# A nanobody against a Bifidobacterium transcriptional regulator

The target, a Bifidobacterium transcriptional regulator or one domain of it: MSNMKRWLHEEGISYSKLASTLHQTASNISNKVNGITQWQQQDLLQLNKIYGLSADFVIGLPNSKENLEVFTR

The starting nanobody: QVQLQESGGGSVQAGGSLRLSCVASGSTSSINKMDWYRQAPGKQRELVAGIFSNGHIEYGDFVKGRFTISRDNAKNTVYLQMDSLKPEDTAVYYCAASLIPTGDSFEKYWGHGTQVTVSS

Here is the predicted structure of the unmutated complex.
């Protein structure tokens, strides 16, 4: 389950509500949330502006500080 | 850790108003969203309203303009102004706070709830 799918579930935000907020279709949002299509730069900017989400969280990148800790420790 | 304390619940006649308050304490600088949820006996907990740290607001569909969420950032407090109350608004109202998500983690904290009773 993607970070976005878990987050939307936990915060009670439907795909339709997110789609309305981002001016997209619910189908497009479902495809991005499920990893079928990619989040675009414009999506990442809006998700940060409206919901405070980092691009790393939305695309599922591991925490860069955690990665450094694994390599150095 | 975030601790949440609700207040302002009580009994009111249909058509009346109540104002709920929720004060957050503890590690509050990472709070991304504060919410009001409600749960009536035998029903699922449902979102009433939420406010993000940047001011974006979302309401549950049933609210239909009767409730207003607001925030006082200086006091780490969110409010729910409830107007034109109906008996079906009778429920326990819960405050929740969600932290800024990082990596694979995000955390949500819950208050103990405050009872709202609306009689006809």
């Amino acid at each position: 389950m993607s970070n976005m799918k878990r987050w939307l579930h936990e915060e009670g935000i439907s795909y339709s509500k997110l789609a309305s907020t981002l001016h997209q279709t619910a189908s497009n949002i479902s495809n991005k949330v499920n990893g079928i299509t990619q989040w675009q730069q414009q999506d990442l900017l809006q998700l940060n502006k409206i919901y405070g989400l980092s691009a790393d969280f939305v695309i599922g990148l591991p925490n860069s500080k955690e990665n450094l800790e694994v390599f150095t420790r | 850790q975030v601790q949440l304390q609700e207040s302002g619940g009580g009994s009111v006649q249909a058509g009346g108003s109540l104002r709920l308050s929720c004060v957050a304490s503890g590690s509050t600088s990472s709070i991304n969203k504060m919410d009001w949820y409600r749960q009536a006996p035998g029903k699922q907990r449902e979102l009433v309203a939420g406010i993000f740290s940047n001011g974006h607001i979302e309401y549950g569909d049933f609210v239909k303009g009767r409730f207003t969420i607001s925030r006082d950032n200086a006091k780490n407090t969110v409010y729910l102004q409830m107007d034109s109350l109906k008996p079906e608004d009778t429920a326990v109202y819960y405050c929740a706070a969600s932290l800024i998500p990082t990596g694979d983690s995000f955390e949500k904290y819950w208050g103990h709830g405050t009872q709202v009773t609306v009689s006809s």

The site was largely helical, with target Trp7, Ile50, Tyr51, Leu53 and Phe57 offering nonpolar surface beside the charged Arg6, Glu10 and Glu11. The nanobody's CDR1 reached Glu11 and Tyr51, CDR2 covered Ile50 and Tyr51, and CDR3 stretched from Asn3 and Glu11 to Phe57. Numbering is sequential along each chain, and every swap is in the nanobody. All binding outcomes here were computed from predicted structures, with nothing measured.

## Asp35→Tyr + Tyr59→Phe + Ser98→Glu

This mutant ranked far lower than the start. It could not be docked reliably, leaving its contacts unknown. Ser98 in CDR3 had hydrogen-bonded to target Glu11, and a carboxylate there might repel that partner.

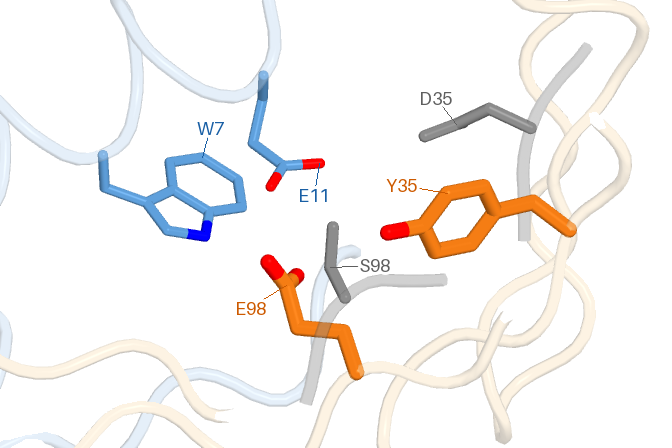
Ser98→Glu and Asp35→Tyr near target Trp7 and Glu11, with old side chains gray, new ones orange and target residues blue. Each close-up shows one of several predicted models, with close polar atoms joined by dashes; a bond that most other predictions lack is treated as absent in the text.

## Asp35→Pro + Ile100→Leu

Predicted binding was essentially unchanged. Proline removed a CDR1 negative charge near target Glu11, and Leu100 grazed target Gly52 as isoleucine had. The nanobody's Lys108 switched its salt bridge from target Glu11 to Glu10. The starting design stayed.

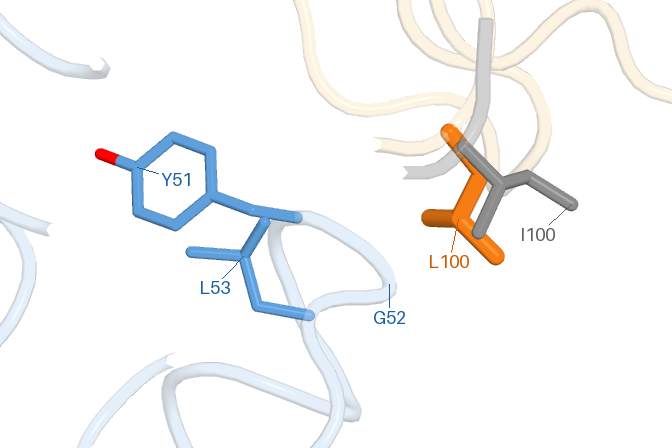
Ile100→Leu beside target Tyr51, Gly52 and Leu53.

## Asn32→Leu + Asn54→Thr

The pair ranked far higher and became the best design so far. In CDR1, Leu32 traded a hydrogen bond to the target's Tyr51 backbone for packing against Trp7 and Gly52. In CDR2, Thr54 lost the bond to target Lys49's backbone but kept that to Ile50's, and nestled against Ile50 too. Covering more nonpolar surface plausibly helped, though neither swap was tested alone.

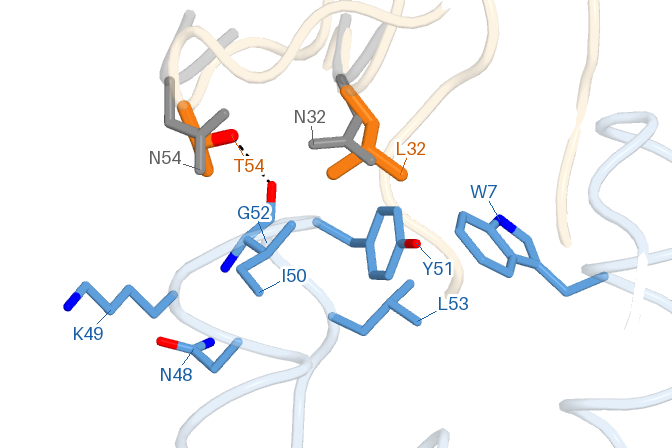
Asn54→Thr and Asn32→Leu around target Trp7, Ile50, Tyr51 and Gly52.

## Lys33→Ala + Asp104→Ser

The ranking hardly moved. Ala33 gave up lysine's salt bridge and hydrogen bond to target Glu11, while Ser104 preserved a backbone bond to target Arg6. New contacts from nanobody Tyr37, Leu47 and Tyr59 may have compensated. Neither swap was kept.

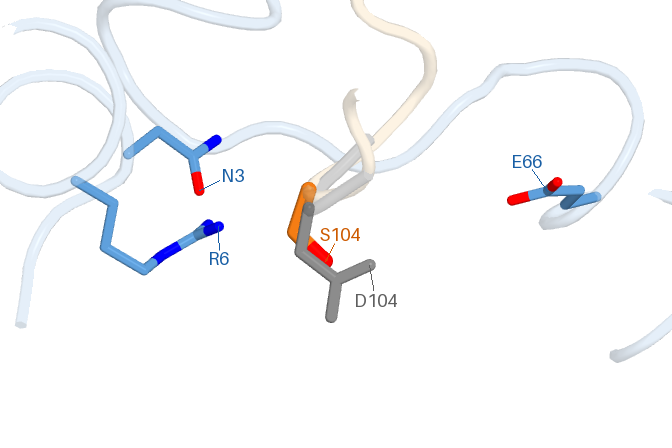
Asp104→Ser near target Asn3, Arg6 and Glu66.

## Ser98→Gly + Asp104→Glu

These swaps reduced predicted binding. Glycine had no hydroxyl to offer target Glu11, and Glu104 only brushed target Arg6, its backbone bond gone. Either loss could have been responsible.

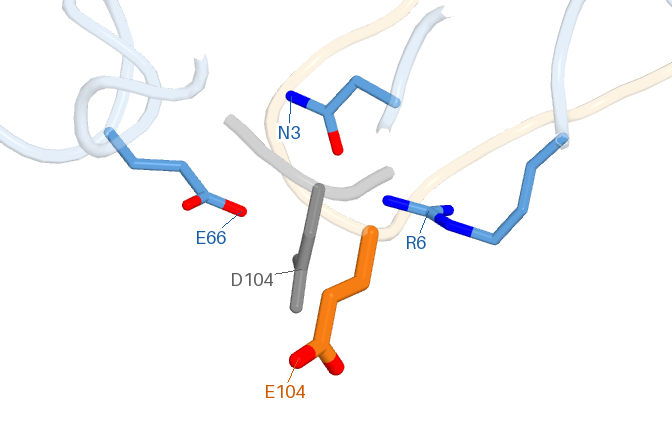
Asp104→Glu near target Asn3, Arg6 and Glu66.

## Leu32→Asn + Gly103→Val

This mutant ranked lower. Asn32 exchanged leucine's packing for its original bond to the target's Tyr51 backbone. In CDR3, Val103 lost glycine's backbone bond to target Asn3, and neighboring Asp104 lost its bond to target Arg6. A branched side chain may fit this stretch poorly.

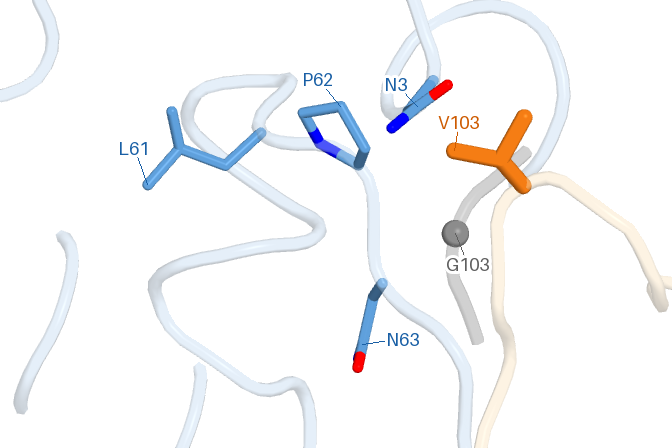
Gly103→Val among target Asn3, Leu61, Pro62 and Asn63.

## Leu32→Phe + Lys108→Phe

Predicted binding fell sharply. Phe32 spread beyond leucine's footprint onto target Tyr51 and Leu53, but CDR3's Phe108 could not replace lysine's salt bridge to target Glu11. Nanobody Ser98 also let go of Glu11, and Pro101 left target Leu53. Lost charge pairing, crowding or both could explain it.

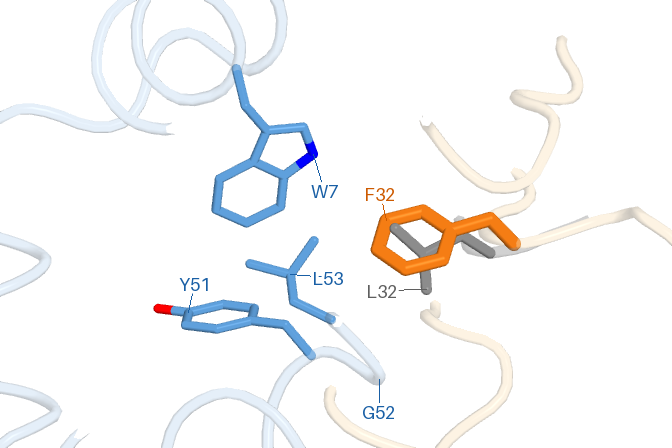
Leu32→Phe against target Trp7, Tyr51, Gly52 and Leu53.

## Leu32→Asn + Ser53→Arg + His56→Phe

The trio ranked level with the best design so far and was set aside. Asn32 again bonded to the target's Tyr51 backbone, Arg53 skimmed target Gly52, and Phe56 lay against target Ile50 and Tyr51 like histidine before it. Leucine at 32 thus seemed replaceable, unless the other swaps masked a cost.

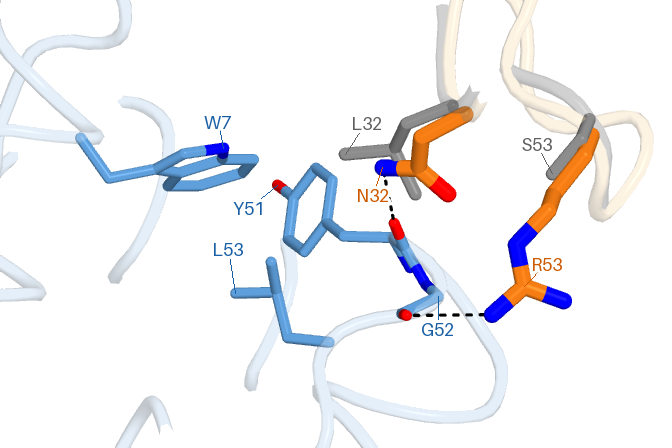
Leu32→Asn and Ser53→Arg near target Trp7, Tyr51 and Gly52.

## Ser53→Arg + Phe106→Leu

Predicted binding improved, and both swaps were carried forward. Position 53 made no lasting contact before or after. In CDR3, Leu106 kept phenylalanine's packing against target Arg6, Trp7 and Phe57 but withdrew from Glu10, which gained a salt bridge to nanobody Lys108. The smaller side chain may have made room for that pairing.

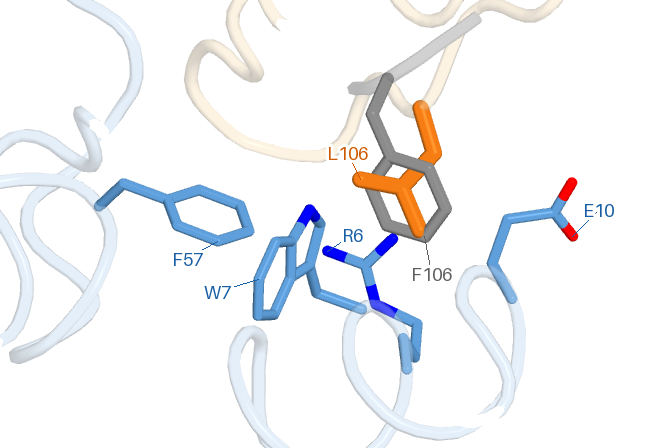
Phe106→Leu among target Arg6, Trp7, Glu10 and Phe57.

## Ser30→Arg + Leu32→Asn + Ser105→Gly

No clear change in rank followed, so none was retained. Positions 30 and 105 stayed out of stable contact, and Asn32 made its familiar trade of packing for a backbone bond. CDR3 lost bonds to target Asn3 and Arg6, perhaps offset by new packing against target Trp7, Lys49 and Lys65.

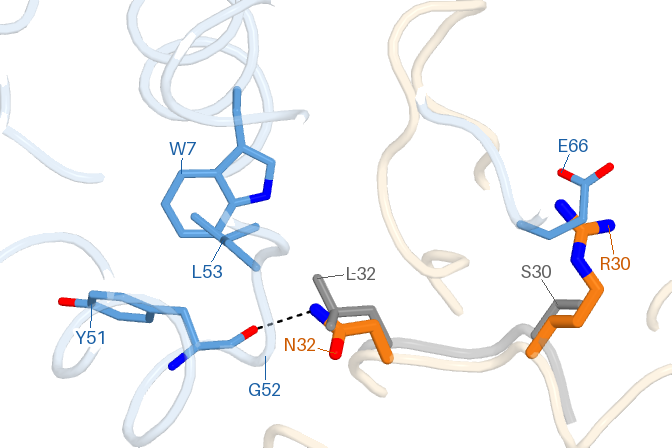
Leu32→Asn and Ser30→Arg, with target Trp7, Tyr51, Gly52 and Glu66.

## Ser30→Arg + Asp35→Ser + Asp104→Ser

This combination ranked higher and became the best design so far. Arg30 found no regular partner, Ser104 kept the backbone bond to target Arg6, and Ser35 removed the like charge near target Glu11. Nanobody Glu58 gained a hydrogen bond to target Tyr51. Eased repulsion may have contributed, but proline had removed the same charge without benefit, so the credit remained uncertain.

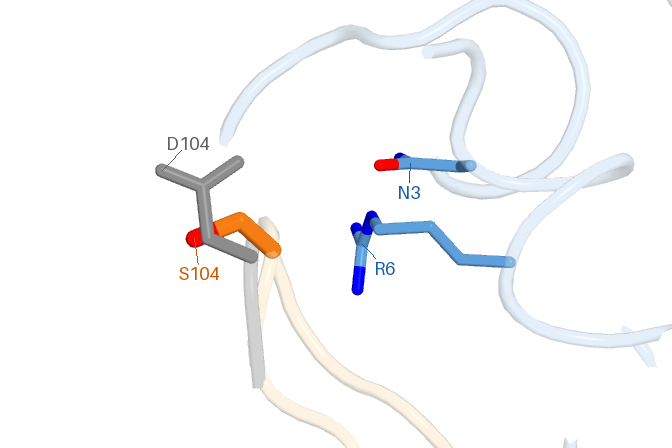
Asp104→Ser beside target Asn3 and Arg6.

## Tyr59→Arg + Ser98→Leu

A large drop in predicted binding followed. Arg59 in CDR2 lost tyrosine's backbone bond to target Lys17. Leu98 pressed against target Trp7 and Glu11 but could not hydrogen-bond to the carboxylate. Nanobody Leu32, Lys33 and Lys108 also lost contacts, suggesting that the added bulk disturbed its neighbors.

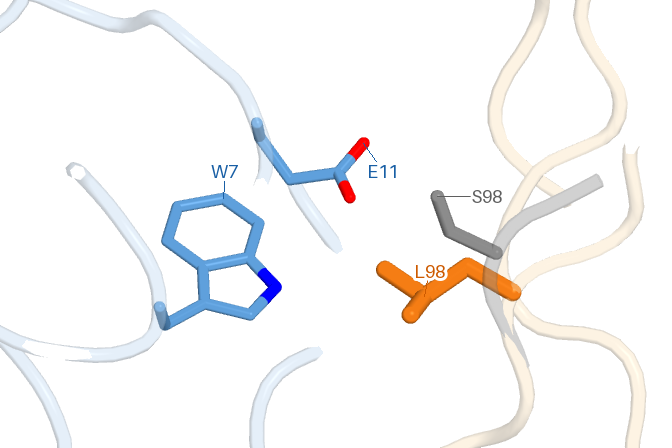
Ser98→Leu against target Trp7 and Glu11.

## Tyr59→Phe + Ser104→Asp

The mutant ranked about the same and was not adopted. Phe59 lost the backbone bond to target Lys17, apparently at little cost. Asp104 bonded to target Arg6 through the backbone just as serine had, which may explain why either served.

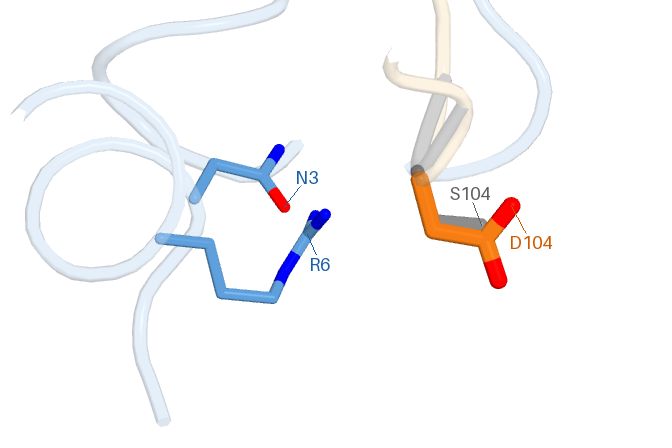
Ser104→Asp beside target Asn3 and Arg6.

## Pro101→Leu + Thr102→Val

Here predicted binding was reduced. Pro101 had seated CDR3 against target Leu53 and Phe57, whereas leucine made no lasting contact, and position 102 remained peripheral. The loop's contacts rearranged, and nanobody Lys108 lost its salt bridge to target Glu11. Proline's ring probably helped hold the loop's shape.

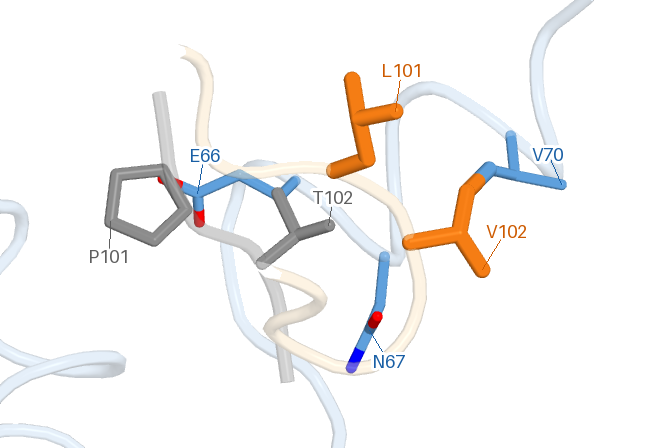
Pro101→Leu and Thr102→Val near target Glu66, Asn67 and Val70, with the old binder overlaid on the new pose.

## Lys33→His + Glu58→Val

This pair ranked far lower. His33 hydrogen-bonded to target Glu11 but lost the salt bridge, and Val58 in CDR2 gave up both packing against target Ile13 and the bond to Tyr51. Nanobody Leu32 also left target Trp7. Since alanine had been tolerated at 33, the missing charge alone seemed an insufficient explanation.

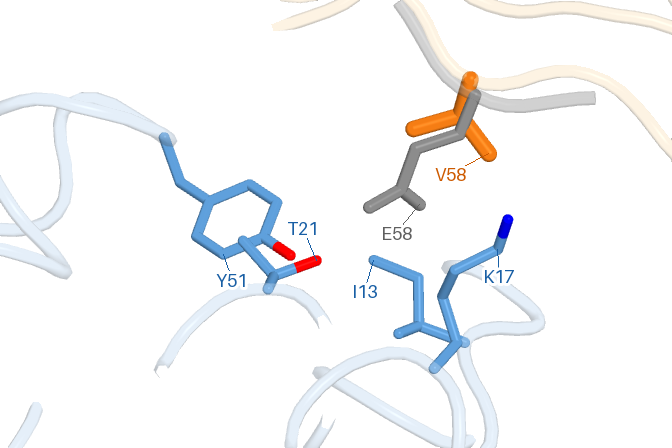
Glu58→Val near target Ile13, Lys17, Thr21 and Tyr51.

## Thr102→Val + Leu106→Ile

Predicted binding held steady, and neither swap was kept. Val102 stayed at the rim near target Asn63, while Ile106 covered leucine's patch of target Arg6, Trp7 and Phe57, plus Glu10. Tolerance of valine here pointed to Pro101→Leu as the likelier cause of the earlier decline.

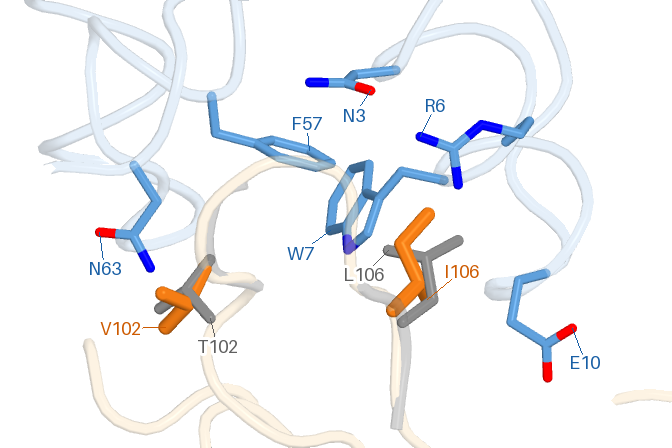
Leu106→Ile and Thr102→Val with target Arg6, Trp7, Glu10, Phe57 and Asn63.

## His56→Phe + Glu58→Ile

These swaps left the ranking much as it was and were dropped. Phe56 preserved histidine's packing against target Ile50 and Tyr51. Ile58 lost the Tyr51 bond and only grazed target Glu11 and Ile13. Glu58 therefore looked dispensable here, and the contacts did not fully explain why the mutant containing Val58 had fared so badly.

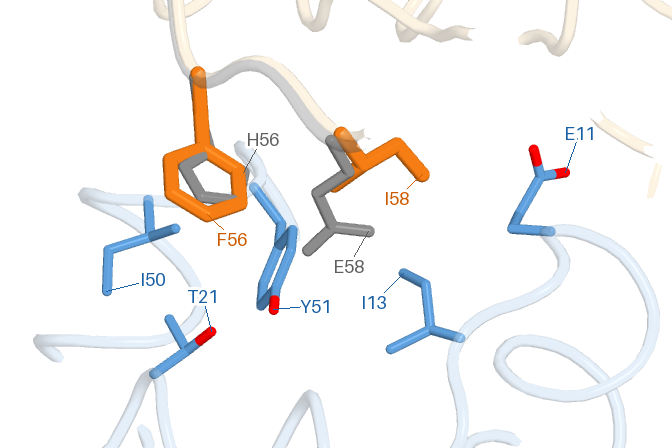
His56→Phe and Glu58→Ile near target Ile13, Ile50 and Tyr51.

## Ser98→Leu + Pro101→Ile

The mutant ranked far below the best design so far. Leu98 touched target Trp7 instead of bonding to Glu11, and Ile101 abandoned proline's seat on target Leu53 and Phe57. The nanobody shifted on the target, losing CDR1 contacts too, plausibly because both CDR3 footholds had gone.

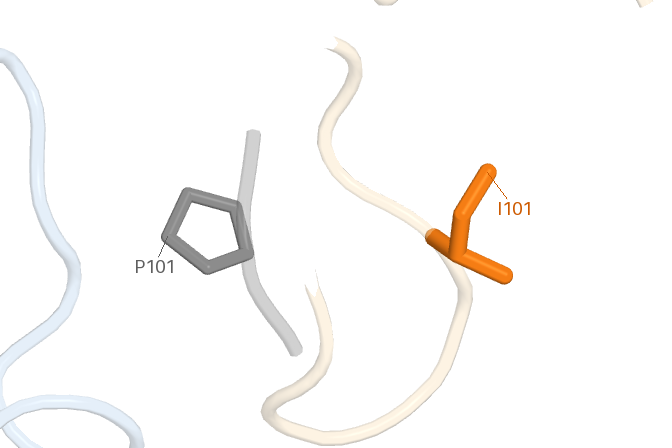
Pro101→Ile, with the old binder overlaid on the new pose and no target residue near enough to draw.

## What this target wants from a binder

The best design overall carried Ser30→Arg + Asn32→Leu + Asp35→Ser + Ser53→Arg + Asn54→Thr + Asp104→Ser + Phe106→Leu. It ranked far higher than the start, with a confidently predicted interface.

Its sequence: QVQLQESGGGSVQAGGSLRLSCVASGSTSRILKMSWYRQAPGKQRELVAGIFRTGHIEYGDFVKGRFTISRDNAKNTVYLQMDSLKPEDTAVYYCAASLIPTGSSLEKYWGHGTQVTVSS

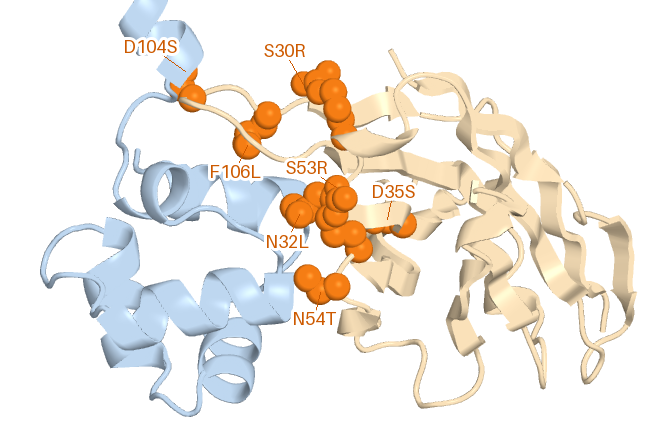
The final complex, with the target pale blue, the nanobody pale orange and side chains that differ from the start as orange spheres.

The predictions favored moderately sized nonpolar groups over the target's hydrophobic surface: nanobody Leu32 on Trp7, Thr54 on Ile50, and leucine or isoleucine at 106 on Trp7 and Phe57. Asparagine could sometimes stand in at 32. Rings at 52 and 56 covered target Tyr51, with histidine or phenylalanine serving at 56, while 52 was never varied.

Around target Glu10 and Glu11, the favored arrangement was a small hydroxyl at nanobody position 98, lysine at 108 and a neutral serine at 35. Lys33 added a salt bridge, though one mutant managed without it. In CDR3, Pro101 and Gly103 appeared to position the loop against target Phe57 and Asn3, with serine or aspartate at 104 bonding to Arg6.

The predictions argued against bulk, negative charge or a missing hydroxyl at 98, against replacing Pro101 or Gly103, and against the pairs Phe32 with Phe108 and His33 with Val58. Every mutant combined swaps, so these preferences at individual positions remain inferences.